# Editing a minibinder against an Enterobacterales bacteriophage protein

The target is a bacteriophage protein from Enterobacterales.

Target sequence: MAGKEQKWMLTHDSHELKKGEVYKGETLPLWLVGKAIPVSDQVLEVATPGDLQKLQADLDEASGKVEALTADNAKLAGENAQLQADLDEAQKQIDELKKKAK

Starting binder: PSFEEILAAYGEALAAHPPESPEEELGFDRRFNRLLRRNFERMRRERDRLRRRIERLRRRPGS

All structures and outcomes here are computed rather than measured, so any effect on binding, however plausible, is only a prediction.

## The second helix, from target Leu55 to Leu87

Trial 1 makes Asp29Leu and Glu55Asp in the binder's second helix, and outperforms the start in silico. Asp29 lies against target Ala62 and Val66 and hydrogen-bonds to Ser63. Leucine gives up that bond and covers Ala62 and Ser63, while binder Asn33 loosens its hold. Since binder position 55 makes no lasting contact, the likely gain is taking a charge off a largely nonpolar patch. This design becomes the reference.

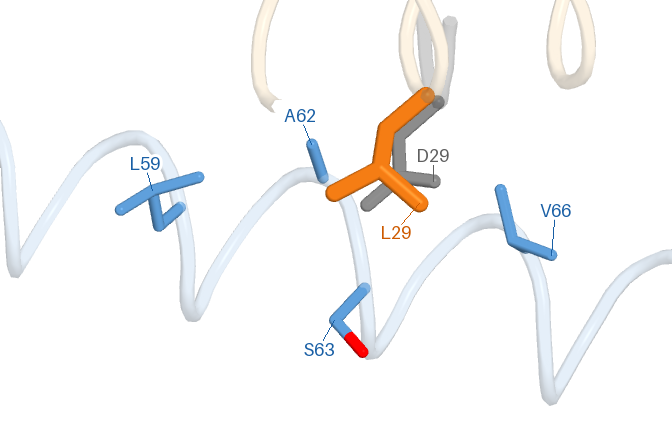
Asp29Leu beside target Ala62, Ser63 and Val66, with the old side chain gray, the new one orange and target residues blue. These views use one predicted model apiece and draw its polar contacts as dashes; the text counts only contacts that most of the models share.

Trial 2 combines Leu26His, Met43Gln and Arg53Tyr, and ranks far lower, so all are dropped. His26 still meets target Asp58 and Leu59, and Tyr53 still meets Leu87. Gln43 hydrogen-bonds to the backbone of target Asn73 but loses methionine's contact with Ala77, and binder Arg30 loses its salt bridge to target Asp58. Putting polar groups in two hydrophobic sites is the probable cost.

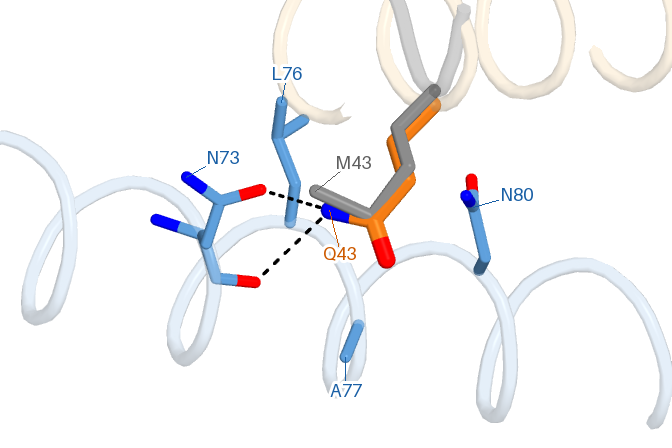
Met43Gln near target Asn73, Leu76, Ala77 and Asn80, with the old binder overlaid on the new pose.

Trial 3, with Gly11Ala, Phe32Leu and Asn33Glu, is superior by the score and becomes the reference. Leu32 keeps phenylalanine's contact with target Val66. Where Asn33 only grazes the target, the longer glutamate settles against Lys65 and Leu69, perhaps helped by the lysine's charge, though no salt bridge appears. Ala11, away from the interface, may stabilize the first helix.

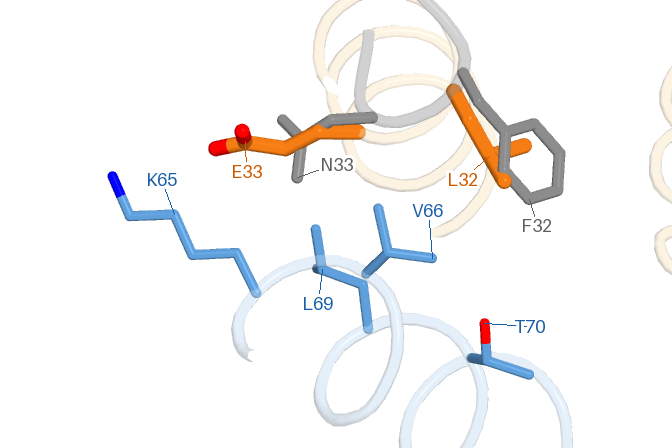
Asn33Glu and Phe32Leu beside target Lys65, Val66 and Leu69.

In trial 4, Phe3Leu, Glu23Asp and Glu33Asn underperform the reference and are discarded. Each shortens a side chain. On the first helix, Leu3 keeps target Asn73 and Ala74 but loses Thr70. Asp23 hardly reaches target Leu55, and Asn33 again only skims Lys65 and Leu69. The lost reach may add up.

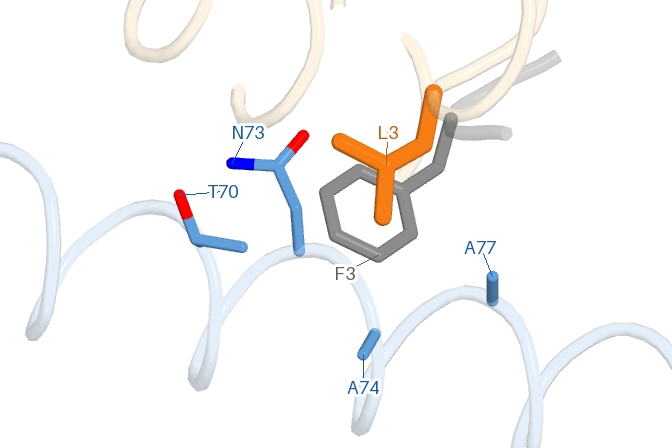
Phe3Leu near target Thr70, Asn73 and Ala74.

## Around target Leu83 and Leu87

Trial 5 introduces Glu46Arg and Arg53Trp, and ranks level with the reference, which stays. Glu46 only brushes target Asn80, whereas arginine hydrogen-bonds to Gln84. Trp53 rests on target Leu87, as Arg53 does. An exposed hydrogen bond competes with water, which may be why the pair brings no gain.

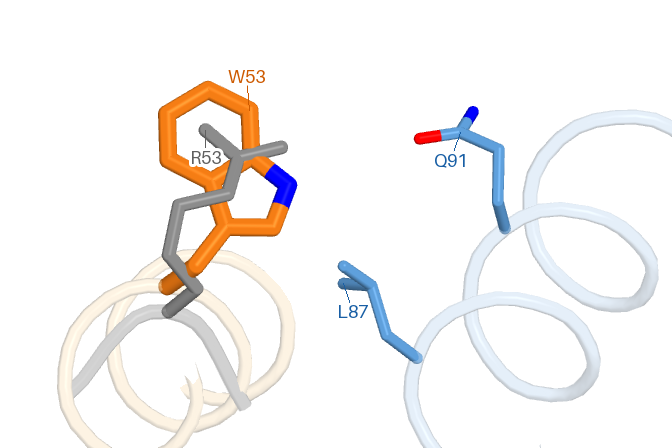
Arg53Trp beside target Leu87 and Gln91.

Trial 6, made of Leu29Ile, Leu50His and Leu57Phe, is inferior by the score and is not kept. Ile29 holds target Ala62 but loses Ser63. His50 adds target Leu87 to Asn80 and Leu83, Phe57 adds Leu87 and Ala90 to Ile94, and binder Arg47 gains a salt bridge to target Glu79. These gains may be outweighed by a polar ring among leucines, or by the poorer fit of branched isoleucine.

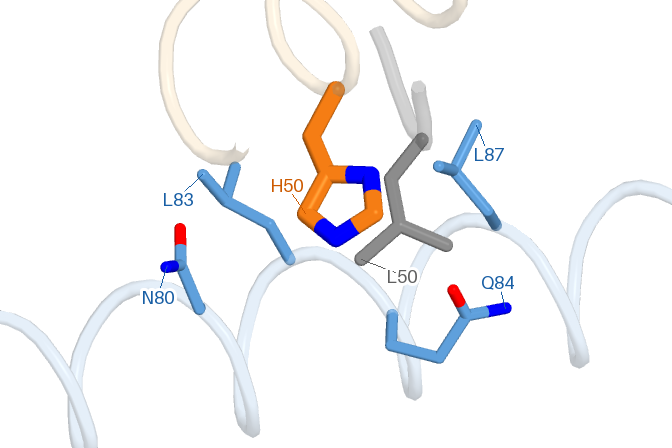
Leu50His among target Asn80, Leu83, Gln84 and Leu87.

## The first helix and both ends of the second

Trial 7 brings Phe3Met, Leu26His and Arg30His, ranks far lower and is rejected. Met3 has none of phenylalanine's steady contacts with target Thr70, Asn73 and Ala74. His26 loses target Leu59, and His30 loses the salt bridge to Asp58. Both large drops so far include Leu26His, which makes it a suspect, though it never appears alone.

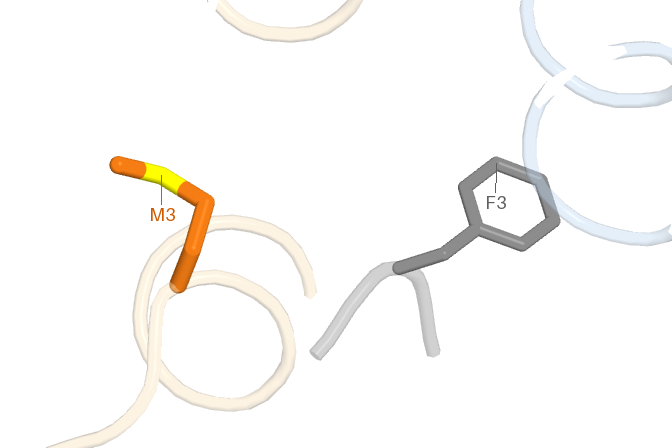
Phe3Met, with the old binder overlaid on the new pose and no target residue near enough to draw.

With Phe3Ala, Ile54Leu and Arg58Glu, trial 8 ties with the reference, which stands. Ala3 touches only target Asn73. Position 54 trades target Leu83 for Asp86 while keeping Leu87, which binder Leu50 now reaches too. Binder position 58 makes no stable contact either way. Either the Phe3 ring is dispensable or the other edits offset its loss.

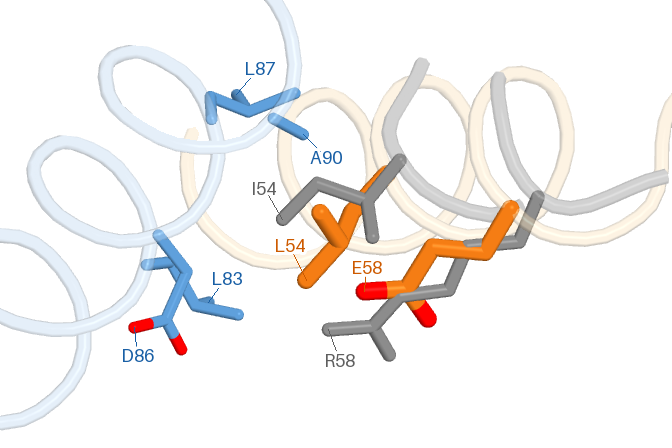
Ile54Leu and Arg58Glu, with target Leu83, Asp86, Leu87 and Ala90.

Trial 9 pairs Glu25Ile with Glu33Trp and underperforms by a wide margin, so neither is kept. Ile25 adds target Pro38 to Leu59, and Trp33 adds Val66 to Lys65 and Leu69, while binder Glu23 leaves target Leu55. The contacts do not explain so large a fall, though removing two helix-friendly charged residues could contribute.

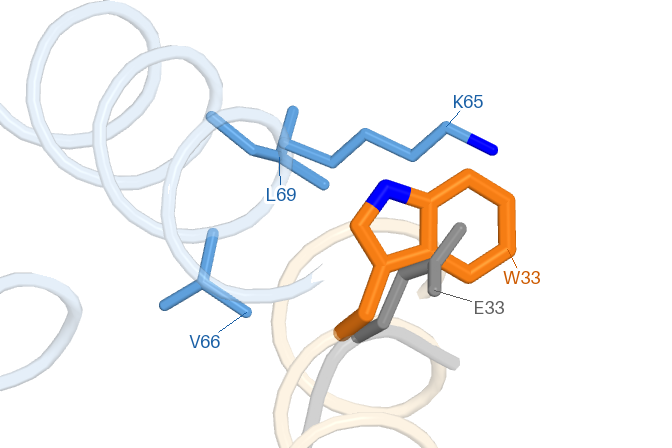
Glu33Trp against target Lys65, Val66 and Leu69, with the old binder overlaid on the new pose.

Trial 10 makes Tyr10Phe, Leu35Ala and Ile54Leu, ranks higher and becomes the reference. Leu54 again exchanges target Leu83 for Asp86 and keeps Leu87. Binder Leu50 gains target Leu87 and binder Leu57 gains Ala90, although Glu33 loses target Leu69. Positions 10 and 35 have no persistent target contact, but may matter through the binder's fold, since Ile54Leu brings no net gain in trial 8.

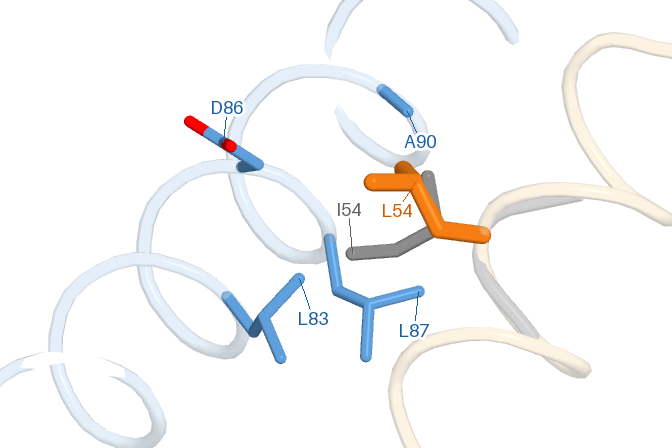
Ile54Leu near target Leu83, Asp86 and Leu87, with the old binder overlaid on the new pose.

## Along target Ala62 to Asn80

Trial 11, with Leu29Ala, Met43Leu and Arg53Gln, is far inferior by the score and is dropped. The binder slides along the target helix. Position 29 moves from target Ala62 and Ser63 to Leu69 and Asn73, position 43 from around Leu76 to Leu83 and Leu87, and position 53 from Leu87 to Ile94. The original side chains may help fix the register on this repetitive surface.

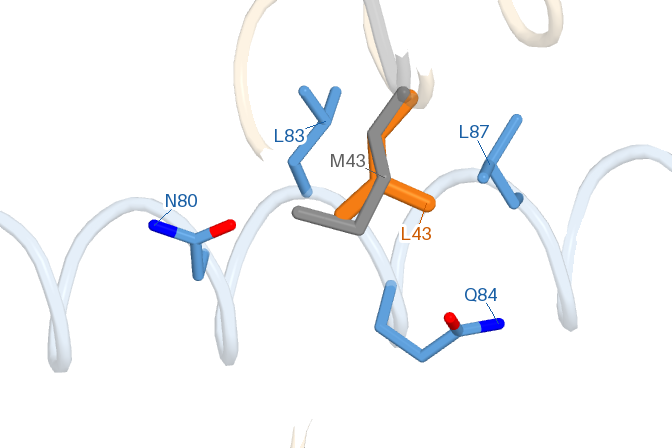
Met43Leu near target Leu83 and Leu87, with the old binder overlaid on the new pose.

Ala8Glu, Leu29Lys and Arg44Glu leave trial 12 about even with the reference and are not adopted. Lys29 covers target Ala62 and Ser63, as leucine does, and adds a hydrogen bond to Ser63. Its long aliphatic stem probably substitutes for leucine while keeping the charge at a distance. Glu44 rests on target Leu76, which Arg44 only grazes, and position 8 stays off the interface.

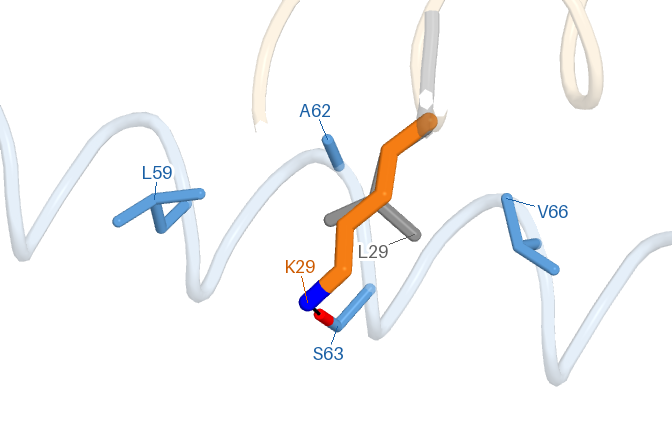
Leu29Lys beside target Ala62 and Ser63.

Trial 13 tests Glu33Ile, Arg47Glu and Arg53His, and the ranking hardly moves, so the reference remains. Ile33 extends contact from target Lys65 to Ala62, Val66 and Leu69, and His53 keeps Leu87. Glu47, however, loses target Leu83 and sits near the like-charged Glu79, while binder Arg37 approaches target Lys65. Better packing and charge repulsion may cancel.

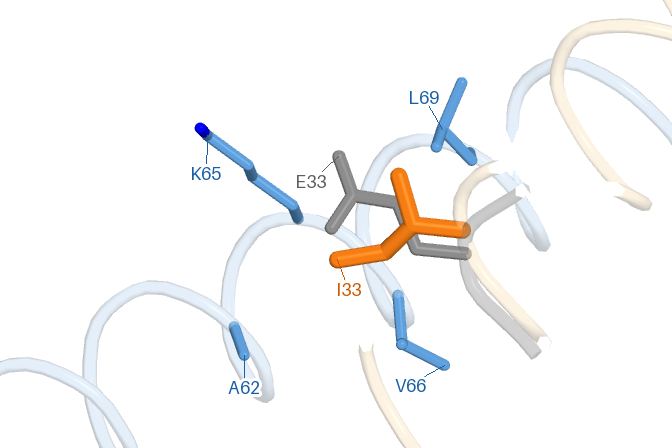
Glu33Ile among target Ala62, Lys65, Val66 and Leu69.

## The flanks at target Asp58 and Asp86, and the center at Asn73

Trial 14 carries Leu26Trp, Arg30Asn and Leu54Val, ranks lower and is set aside. Trp26 keeps target Asp58 and Leu59, and Val54 keeps Asp86 and Leu87. Arg30, by now only brushing target Asp58, loses even that as asparagine. Such small contact changes explain little, but asparagine and valine both favor helices less than the residues they replace.

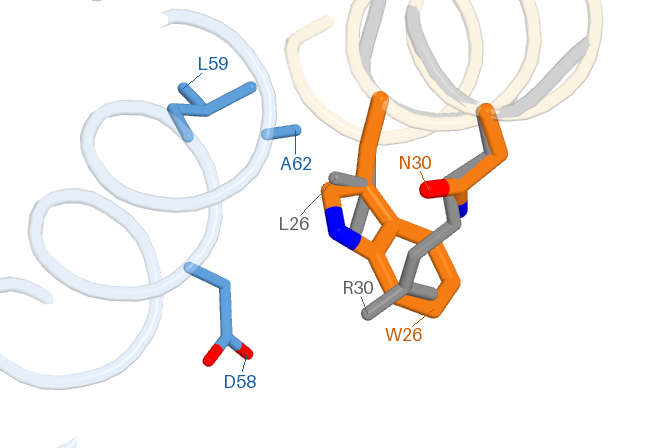
Leu26Trp and Arg30Asn near target Asp58, Leu59 and Ala62, with the old binder overlaid on the new pose.

In trial 15, Leu26Gln, Leu29Ala and Glu33Arg underperform heavily and are discarded. Gln26 only skims target Asp58 and Leu59, Ala29 hardly reaches Ala62, and binder Leu36 loses target Val66. Arg33 adds target Leu69 but brings a positive charge beside Lys65. Removing both leucines probably loosens this whole stretch.

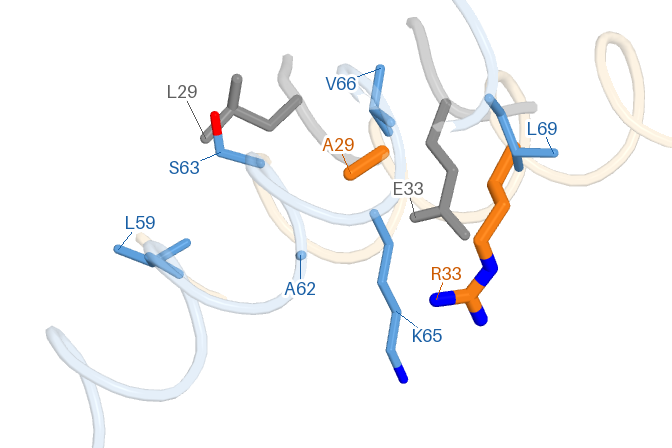
Glu33Arg and Leu29Ala opposite target Ala62, Ser63, Lys65 and Leu69.

Trial 16, comprising Asn39Glu, Phe40Leu and Leu54Ile, is inferior by the score and is not kept. Glu39 loses asparagine's hydrogen bond to target Asn73, while Leu40 preserves the contacts with Asp72, Asn73 and Leu76. Ile54 returns from target Asp86 to Leu83, and the extra contacts that binder Leu50 and Leu57 gain in trial 10 disappear. Either loss could contribute.

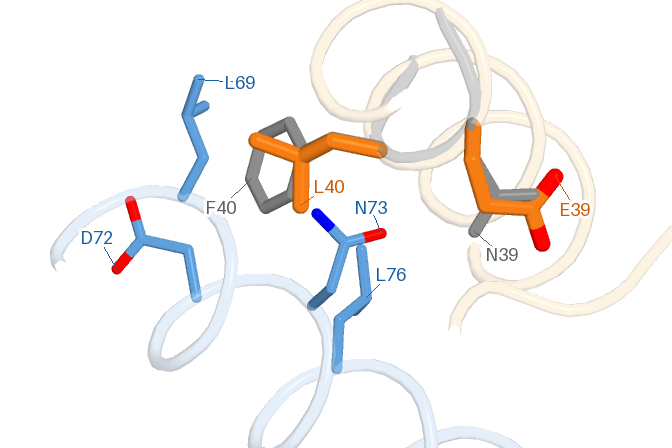
Phe40Leu and Asn39Glu around target Asp72, Asn73 and Leu76.

Trial 17 joins Glu20Ile, in the binder's loop, with Leu54Lys, and ranks lower, leaving the reference in place. Position 20 has no lasting target contact. Lys54 forms a salt bridge with target Asp86 but gives up Leu87, and the distant binder Phe3 loses its contacts. An exposed ion pair seems a poor trade for hydrophobic packing.

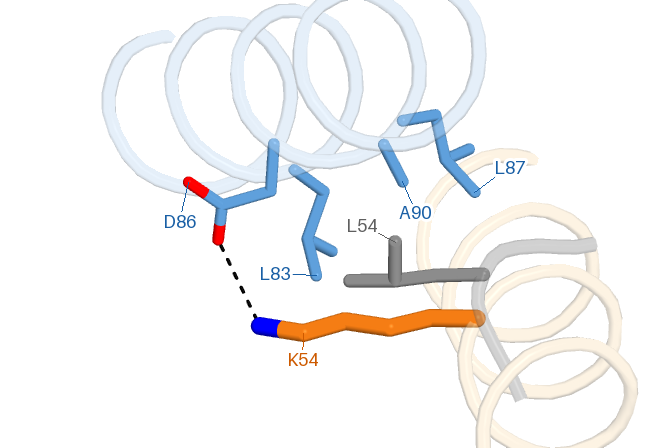
Leu54Lys beside target Asp86 and Leu87.

## What the target wants from a binder

The best design comes from trial 10 and ranks far above the start, with a confidently predicted interface. It carries Tyr10Phe, Gly11Ala, Asp29Leu, Phe32Leu, Asn33Glu, Leu35Ala, Ile54Leu and Glu55Asp.

Final binder: PSFEEILAAFAEALAAHPPESPEEELGFLRRLERALRRNFERMRRERDRLRRRLDRLRRRPGS

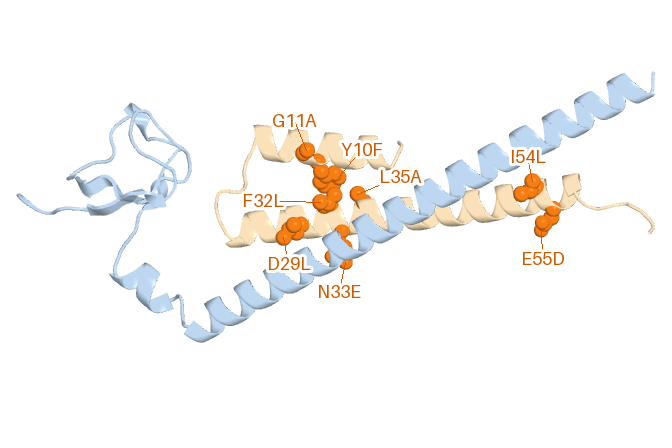
The final complex, with the target pale blue, the binder pale orange and side chains that differ from the start as orange spheres.

The predictions favor a long helix laid along the target's hydrophobic stripe, from Leu55 to Ile94. Because the edits come in groups, each preference is an inference.

At one end, they favor binder Leu26 against target Leu59, and leucine or lysine at position 29 over target Ala62 and Ser63. Binder Leu32 and Leu36 cover target Val66, and glutamate or isoleucine suits position 33 beside target Lys65. In the center, binder Asn39 hydrogen-bonds to target Asn73, with binder Phe3 alongside, while Phe40 and Met43 cover target Leu76. At the far end, binder Leu50, Leu54 and Leu57 follow target Leu83, Leu87 and Ile94. Binder position 53 is more permissive, accepting arginine, tryptophan or histidine.

Designs fare worse when they replace Leu26 or Met43, shrink position 29 to alanine, put tryptophan or arginine at 33, or give up leucine at 54. The predictions favor continuous, well-fitted hydrophobic coverage over trading it for an extra hydrogen bond or salt bridge.